Interviewer: What are we looking at, and how does the starting design sit on its target?

Designer: The target is a molybdopterin-binding protein from Clostridium, possibly just one domain of it. The binder is a nanobody, numbered straight along its chain rather than by an antibody scheme. Every structure here, and every verdict on binding, is computed, not measured.

Interviewer: Here are the two sequences.
Target: MYKACVIVISDKGYTGEEEDIMGKYLVDLLRKNKFDITAYTIVPEIKDIFKRFLIKCCDEYGVELVVTVNSNSLGREVDDGISIFDEGMTIFKERLDLINKKNLDLGVRGETLIVNVDNTEEIEIDIVKEAIKSIKE
Starting nanobody: DVQLVESGGGVVQPGGSLRLSCVASGYTFSDYPMGWYRQAPGKEREKVAHIFPDGRTDYADSAKGRFTISRDESKNTVYLQMNSLRPEDTAAYYCRALSYDTRDDYWGQGTLVTVSS

Predicted starting complex, target first:
């Protein structure tokens, strides 16, 4: 059973002014697909706070997957060993982009796959699991 | 182990001003968004203002132009400057901190503001 985190980037979700529908949906989807959800949180739209929690999920919690919602609002490149796009992930990204009919961001830190979604409800979990196995190899 | 202590409330006439203070202890103050909320008798608690670690501010419509949220990180203190006070601003005012990493929701005990002639 893989471990996963879900990180939602939203000022109004963070303060409770808006209900977080997408993050809760992803938590339920991942649980149905045999992921243990180590953390689900909403962070404000501040790059440094998001980056610190993302690194915590990867390095301290040691999860195989982090799904982020709306991280594009913080820019595409993240320092400290996080790659937004990995050539080894190209075939998985192409398959995911085709299914979701949009351009998804993938990243890797150590043995953790990072997938960013905005408002899509369609992530093909089997492709994500294949990508996770590829990183561990 | 986080504590928030409000002060600065009191009784003022319409058109007057008050400055509320919220002193925080037990955490790294600069990492968390902070806010002021208020609750009038018989009503639900409502947002007044937020200040974020990067300095951005957000106000309820009822507060815009009259209230200013600010902070002093060296004193672990958040302020609410309230000008042009009206009777409808009469409420208990609460400081709030919500940690992003633990989702803990901290509230102070409140400070009472009464606006009456």
């Amino acid at each position: 059973m893989y471990k996963a985190c879900v990180i939602v980037i939203s000022d109004k979700g963070y303060t409770g002014e808006e209900e977080d529908i997408m993050g809760k949906y992803l938590v339920d989807l991942l649980r149905k697909n045999k992921f243990d959800i180590t953390a689900y949180t909403i962070v404000p739209e501040i790059k440094d706070i998001f980056k610190r929690f993302l690194i915590k999920c990867c390095d301290e919690y040691g999860v195989e997957l982090v799904v982020t919602v709306n991280s594009n609002s913080l820019g595409r490149e993240v320092d400290d060993g996080i790659s937004i796009f990995d050539e080894g992930m190209t075939i998985f990204k192409e398959r995911l982009d085709l299914i979701n009919k949009k351009n998804l961001d993938l990243g890797v830190r150590g043995e953790t796959l990072i997938v960013n979604v905005d408002n899509t409800e369609e992530i093909e979990i089997d492709i994500v699991k294949e990508a996770i196995k590829s990183i561990k190899e | 182990d986080v504590q928030l202590v409000e002060s600065g409330g009191g009784v003022v006439q319409p058109g007057g001003s008050l400055r509320l203070s919220c002193v925080a202890s037990g955490y790294t103050f600069s990492d968390y968004p902070m806010g002021w909320y208020r609750q009038a008798p018989g009503k639900e608690r409502e947002k007044v203002a937020h200040i974020f670690p990067d300095g951005r501010t957000d106000y309820a419509d009822s507060a815009k132009g009259r209230f200013t949220i600010s902070r002093d990180e060296s004193k672990n203190t958040v302020y609410l400057q309230m000008n042009s006070l009206r009777p409808e601003d009469t409420a208990a005012y609460y400081c709030r901190a919500l940690s992003y990493d633990t989702r803990d929701d901290y509230w102070g005990q409140g400070t009472l503001v009464t606006v009456s002639s």

Designer: In the modelled complex, all three CDRs touch the target. In CDR2, Phe52 packs against target Asp11, Pro44 and Ile46, while Arg56 forms a salt bridge with target Asp11 and hydrogen-bonds to the backbone of target Glu45. In CDR3, Leu98 and Tyr100 both pack on target Tyr14. In CDR1, Asp31 pairs with target Arg52. Framework Lys47 pairs with target Glu17.

Interviewer: Does Phe52Leu weaken or strengthen binding to the target?

Designer: Weakens, by prediction. Phe52 in CDR2 covers target Asp11, Pro44 and Ile46, whereas the model can't place Leu52 reliably. Leucine is smaller and has no aromatic ring, so it probably fills this spot less well. The baseline keeps Phe52.

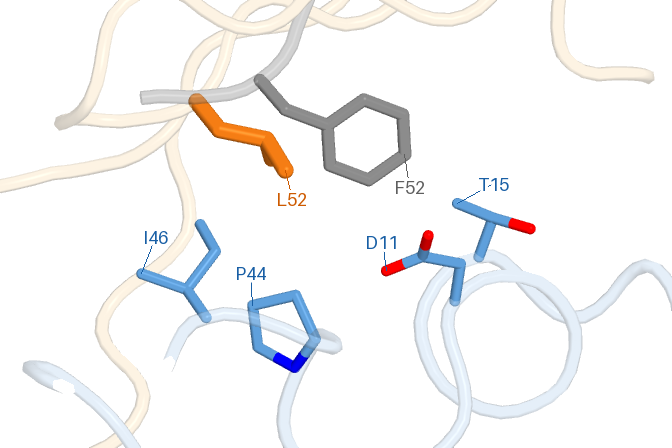
Phe52Leu beside target Asp11, Thr15, Pro44 and Ile46, with the old side chain gray, the new one orange and the target's residues blue. Dashes in these pictures mark polar contacts in a single prediction; a bond that most other predictions lack is treated as absent in the text.

Interviewer: What happens to binding if we go with Thr28Ser?

Designer: Nothing much; it's predicted to be roughly unchanged. Residue 28, in CDR1, has no steady contact with the target as either threonine or serine. The variant does lose the salt bridge from Asp31 to target Arg52, which hints that this bridge isn't decisive. The baseline stays as it was.

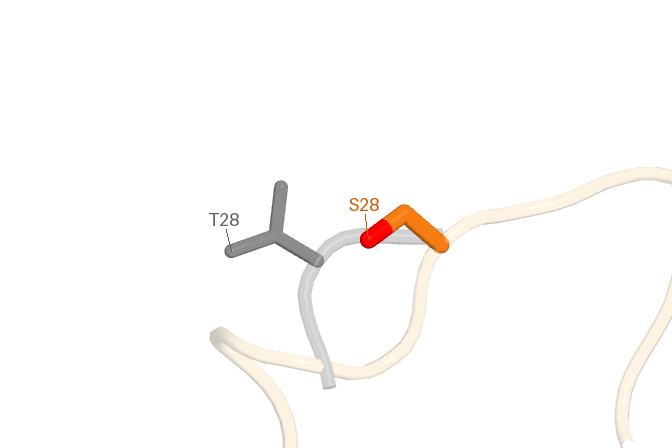
Thr28Ser in CDR1, with no target residue close enough to be drawn.

Interviewer: Does Asp58Asn strengthen or weaken the complex with the target?

Designer: It weakens it, according to the model. Asp58 in CDR2 lies near target Glu17, and both are negative. Asparagine removes that clash of charge but makes no steady contact of its own. On charge alone this might have helped, so the contacts don't explain the result. Asp58 stays.

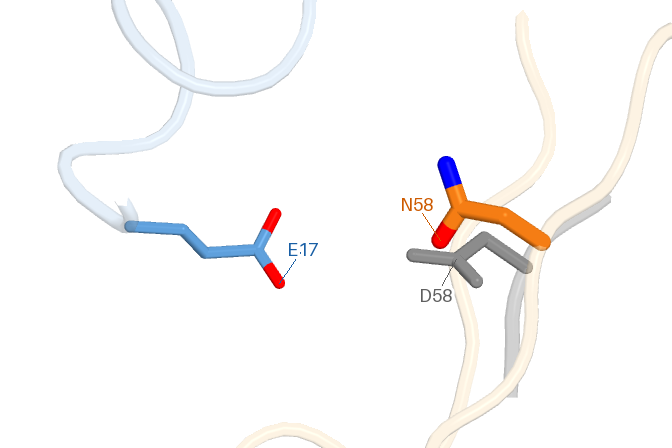
Asp58Asn near target Glu17.

Interviewer: Does combining Phe52Val, Asp58Glu and Arg103Tyr weaken or strengthen binding to the target?

Designer: The prediction is much weaker binding. None of the three new side chains has a position we can trust. Phe52 loses its ring and much of its bulk, which may contribute, while Arg103 in CDR3 only grazes target Tyr14, Thr41 and Ile42 to begin with. The substitutions came together, so the blame can't be divided. None is kept.

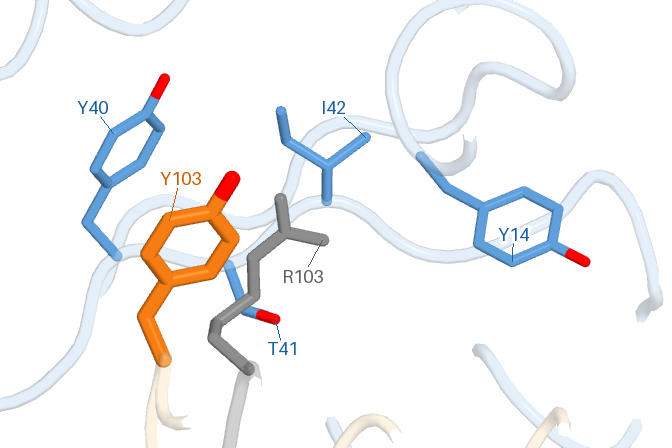
Arg103Tyr near target Tyr14, Tyr40, Thr41 and Ile42.

Interviewer: What happens to binding if we go with Arg56Lys?

Designer: It's expected to get weaker. Arg56 in CDR2 holds target Asp11 through a salt bridge and the backbone of target Glu45 through a hydrogen bond. Lys56 has no dependable position in the model. Lysine is positive too, so charge alone probably isn't enough here. The baseline keeps Arg56.

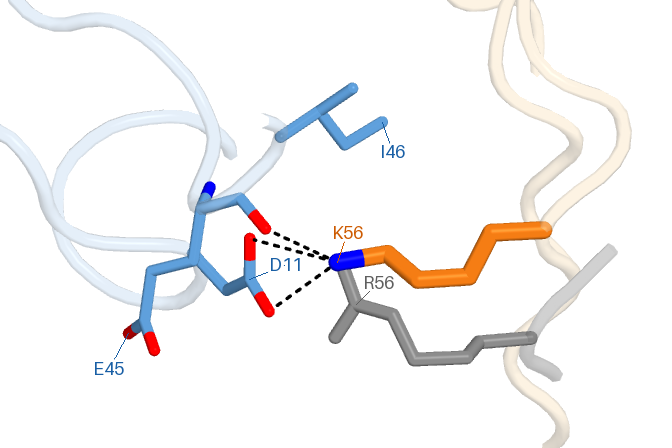
Arg56Lys near target Asp11, Glu45 and Ile46.

Interviewer: Does the trio Phe52Val, Arg56Tyr and Asp101Asn strengthen or weaken the complex with the target?

Designer: It weakens it badly in the prediction. The baseline has Phe52 packed on target Asp11, Pro44 and Ile46, Arg56 bridging to target Asp11, and Asp101 of CDR3 against target Phe53. None of the replacements is placed with confidence. Neither valine nor tyrosine can supply arginine's positive charge, a likely part of the loss, but the trio doesn't show which change matters most. All three are dropped.

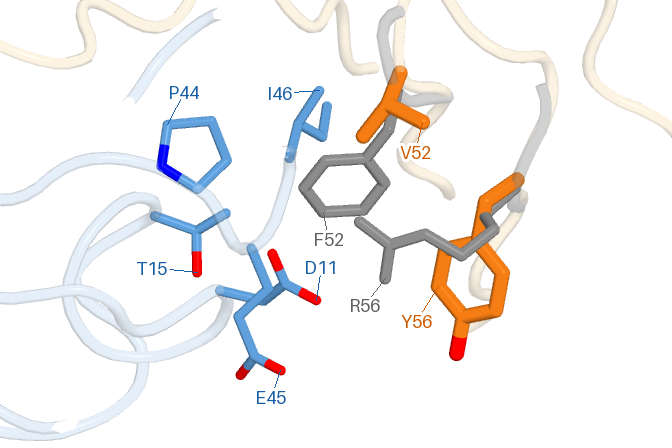
Phe52Val and Arg56Tyr laid onto the earlier design's pose, near target Asp11, Thr15, Pro44, Glu45 and Ile46.

Interviewer: Does Arg103Trp weaken or strengthen binding to the target?

Designer: Weakens, in the model's view. Trp103 actually packs on target Tyr14 and Ile42, where Arg103 makes only slight contact. Elsewhere, though, Phe52 loses target Asp11, Pro53 loses target Ile46 and Tyr100 loses target Tyr14. The large ring system may gain its own contacts at its neighbors' expense. Arg103 stays.

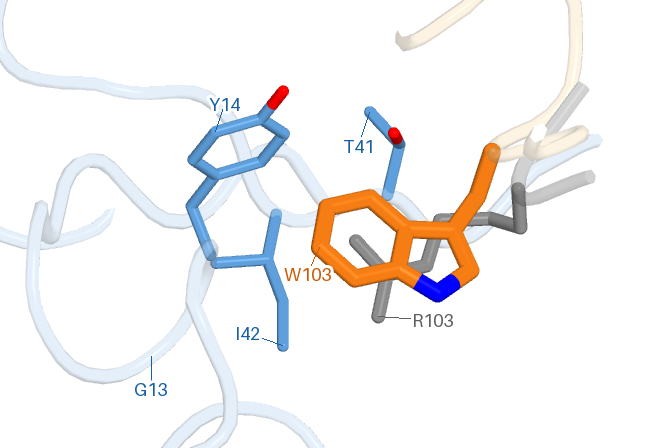
Arg103Trp near target Gly13, Tyr14, Thr41 and Ile42.

Interviewer: What happens to binding if we go with Pro33Leu, Arg96Tyr and Ser99Asp together?

Designer: It improves, by prediction, and all three become part of the baseline. Leu33 in CDR1 still packs on target Tyr14, as Pro33 did. In CDR3, Tyr96 gives up Arg96's hydrogen bond to the backbone of target Thr15, and residue 99 makes only slight contact with target Tyr14 either way. Phe52 gains target Thr15, and Arg103 gains a hydrogen bond to the backbone of target Gly13. Against that, Tyr100 loses its backbone hydrogen bond to target Thr41, and Lys47 now sits near target Lys12, another positive charge. This mixed ledger doesn't explain the gain, and no single substitution can claim it.

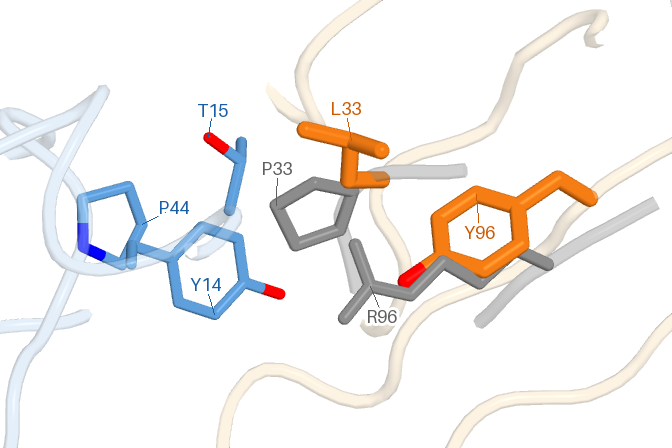
Pro33Leu and Arg96Tyr near target Tyr14, Thr15 and Pro44.

Interviewer: Does Pro53Ile strengthen or weaken the complex with the target?

Designer: It strengthens it, the model predicts, so Ile53 joins the baseline. Oddly, Ile53 in CDR2 touches target Ile46 only lightly, where Pro53 packs on target Ile46 and Ile49. The gains are next door: Phe52 now packs on target Tyr14 and Ile46, though no longer on Thr15, and Tyr100 reaches target Pro44. Tyr100 also loses hydrogen bonds to target Tyr14 and Arg52. The benefit may therefore be indirect, through better packing by its neighbors.

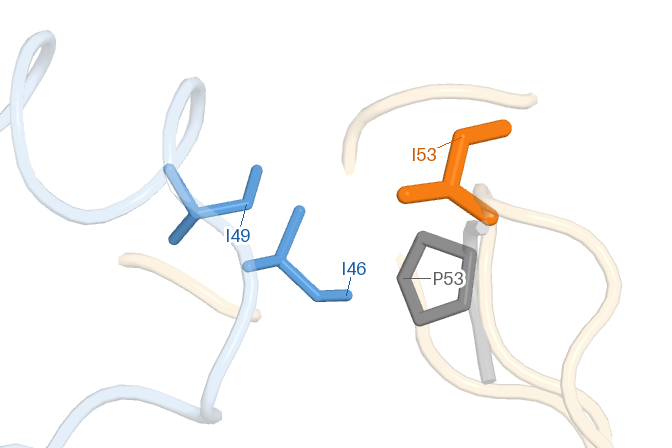
Pro53Ile near target Ile46 and Ile49.

Interviewer: Does Leu98Phe weaken or strengthen binding to the target?

Designer: It's predicted to weaken it sharply. Leu98 in CDR3 packs on target Tyr14 and makes a hydrogen bond to it through its own backbone. Phe98 can't be placed reliably. Both side chains are greasy, so phenylalanine's extra bulk is the likelier problem. Leu98 stays in the baseline.

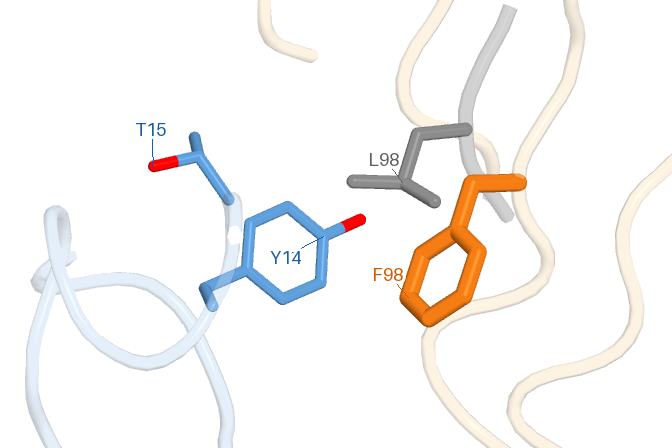
Leu98Phe near target Tyr14 and Thr15.

Interviewer: What happens to binding if we go with Tyr100Gln?

Designer: Binding gets weaker in the prediction. Tyr100 in CDR3 packs on target Tyr14, Pro44 and Ile49; Gln100 keeps only Ile49. Phe52 also loses target Tyr14 and Ile46. Glutamine has no aromatic ring to spread over these residues, which probably counts against it. The baseline keeps Tyr100.

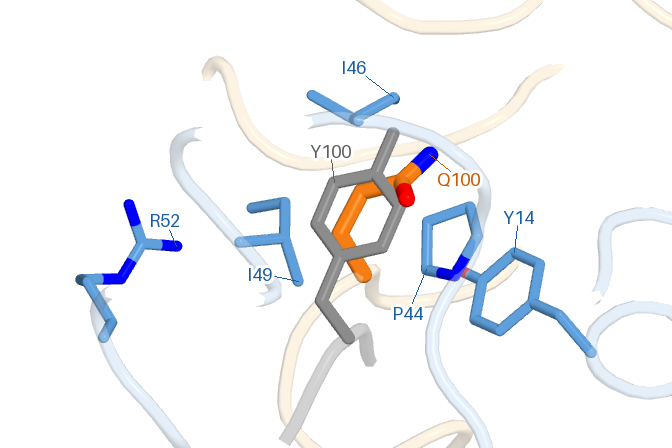
Tyr100Gln near target Tyr14, Pro44, Ile46, Ile49 and Arg52.

Interviewer: Does joining Ser30Gly, Asp31Glu and Leu33Tyr strengthen or weaken the complex with the target?

Designer: It weakens it by a wide margin, on the computed ranking. Yet within CDR1 little seems wrong: Glu31 keeps the salt bridge with target Arg52, and Tyr33 packs on target Tyr14 and adds Thr15. Gly30 loses only slight contacts. Elsewhere, Lys47 stops packing on target Glu17 and Phe52 leaves target Tyr14. Those losses hardly account for so large a drop, and the trio can't be untangled. The baseline is unchanged.

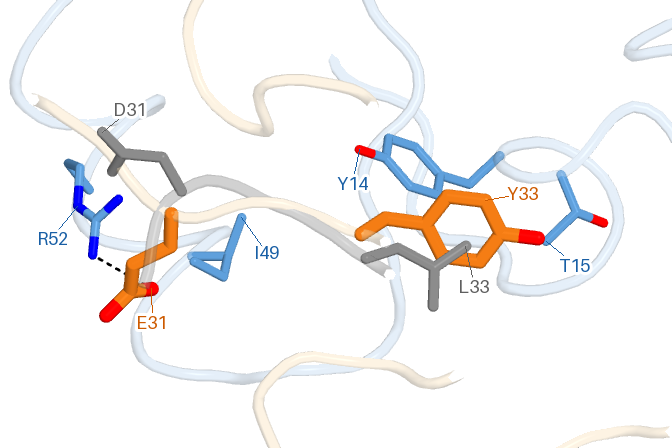
Leu33Tyr and Asp31Glu near target Tyr14, Thr15, Ile49 and Arg52.

Interviewer: Does the set Asp54Tyr, Arg56Trp and Tyr100Leu weaken or strengthen binding to the target?

Designer: Weakens, and heavily, by prediction. Asp54 packs on target Ile46, Arg56 bridges to target Asp11, and Tyr100 covers target Tyr14, Pro44 and Ile49. The model places none of their replacements confidently. Tryptophan has no charge to offer target Asp11, which may be part of the trouble, but the individual shares are unknown. None is carried forward.

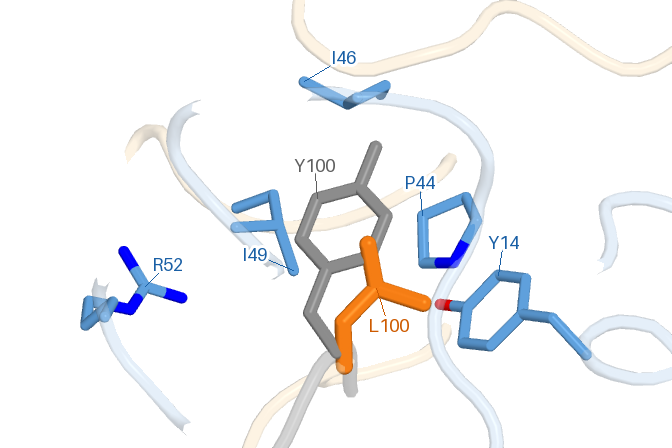
Tyr100Leu laid onto the earlier design's pose, near target Tyr14, Pro44, Ile46, Ile49 and Arg52.

Interviewer: What happens to binding if we go with Asp31Ser, Thr102Ser and Arg103Pro?

Designer: It's predicted to get far weaker. In the current baseline, Arg103 packs on target Tyr14 and Ile42 and hydrogen-bonds to the backbone of target Gly13 and Tyr14. Pro103 holds none of that, and its side chain can't form hydrogen bonds. Ser31 loses the salt bridge with target Arg52, while residue 102 has no steady contact before or after. New backbone hydrogen bonds from Asp99 and Tyr100 to target Tyr14 don't rescue the variant. The loss at 103 is a plausible contributor, not a proven one. The baseline stands.

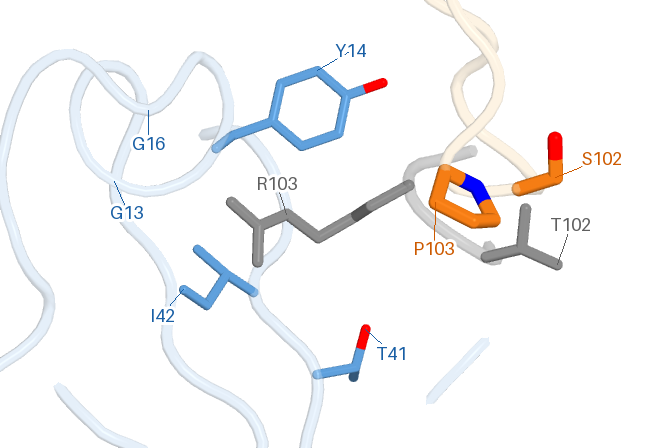
Arg103Pro and Thr102Ser near target Gly13, Tyr14, Gly16, Thr41 and Ile42.

Interviewer: Does Phe52Leu strengthen or weaken the complex now that the baseline has changed?

Designer: It weakens it, the model says. Phe52 now packs on target Asp11, Tyr14, Pro44 and Ile46, and Leu52 keeps only Ile46. The smaller, ringless side chain probably can't cover the same patch. Phe52 remains.

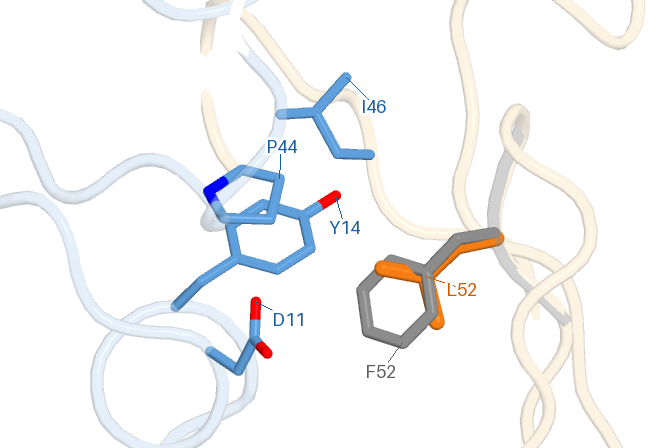
Phe52Leu near target Asp11, Tyr14, Pro44 and Ile46.

Interviewer: Does putting in Leu33Pro, Leu98Asn and Arg103Tyr weaken or strengthen binding to the target?

Designer: The computed binding is far weaker. All three baseline residues pack on target Tyr14, and none of the new ones is placed with confidence. Asparagine is polar where Leu98 is greasy, a likely mismatch, though the trio hides how much each change costs. All three are rejected.

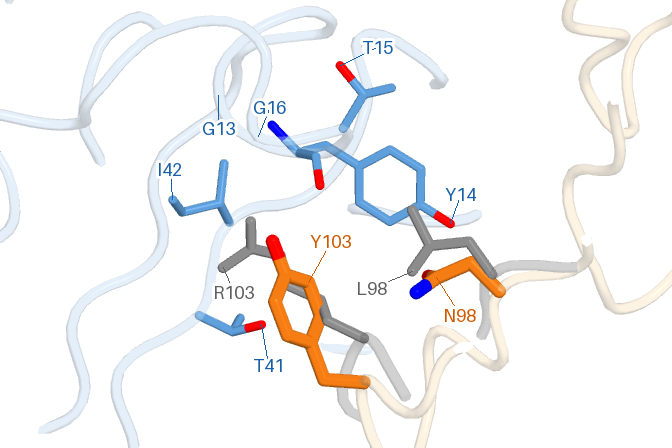
Arg103Tyr and Leu98Asn laid onto the earlier design's pose, near target Gly13, Tyr14, Thr15, Gly16, Thr41 and Ile42.

Interviewer: What happens to binding if we go with Ile53Leu, Arg56Leu and Leu98Arg?

Designer: It gets much weaker, by prediction. Again, no replacement has a trustworthy position. Leu56 can't form Arg56's salt bridge with target Asp11, and Arg98 puts a charge where a greasy side chain packs on target Tyr14. Either could contribute, but the variant doesn't separate them. The baseline keeps Ile53, Arg56 and Leu98.

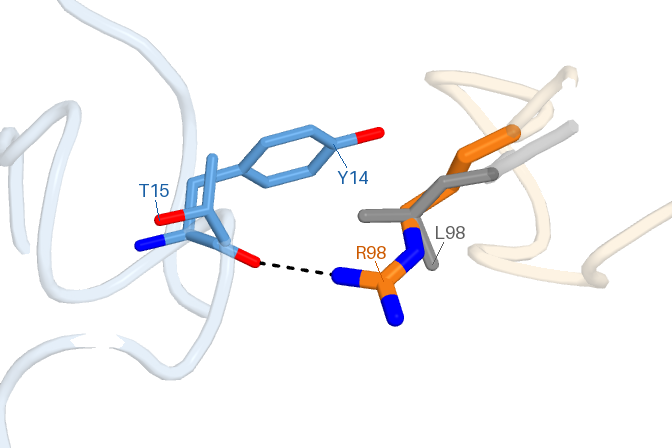
Leu98Arg near target Tyr14 and Thr15.

Interviewer: So which design comes out best overall?

Designer: The one carrying Pro33Leu, Pro53Ile, Arg96Tyr and Ser99Asp, predicted to bind far better than the start. Confidence in its modelled interface is only moderate.
Best design: DVQLVESGGGVVQPGGSLRLSCVASGYTFSDYLMGWYRQAPGKEREKVAHIFIDGRTDYADSAKGRFTISRDESKNTVYLQMNSLRPEDTAAYYCYALDYDTRDDYWGQGTLVTVSS

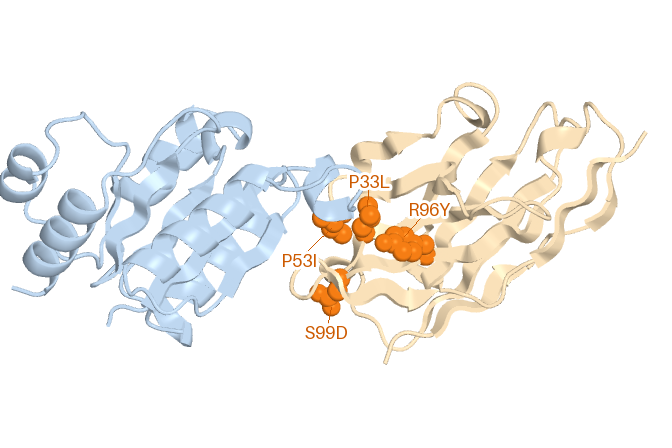
The whole final complex, target pale blue and binder pale orange, with the side chains that differ from the start as orange spheres.

Interviewer: What does this target want from a binder?

Designer: The predictions favor a broad aromatic at 52, over target Asp11, Tyr14, Pro44 and Ile46; leucine falls short both times, and valine appears only in losing groups. They favor arginine at 56, for target Asp11 and the backbone of Glu45, since even lysine does worse. At 98 they favor leucine against target Tyr14: phenylalanine alone fails badly, and asparagine and arginine sit in failing trios. At 100 they favor tyrosine over glutamine, and probably over leucine, which was tried only in company.

Keep Arg103 as well. Tryptophan alone is worse, and tyrosine and proline occur only in losing groups. Asp58 also seems worth keeping, though the contacts don't say why. Isoleucine beats proline at 53, while Leu33, Tyr96 and Asp99 are supported only as a set. The salt bridge from Asp31 to target Arg52 looks helpful at most: one variant loses it without harm, and another keeps it yet fares far worse.

What to avoid, then, is trimming the aromatics at 52 and 100, replacing Arg56, or forcing bulk, polarity or charge into position 98. And don't judge a substitution by its own contacts alone: Trp103 gains some and is predicted to lose, while Ile53 gives some up and is predicted to win.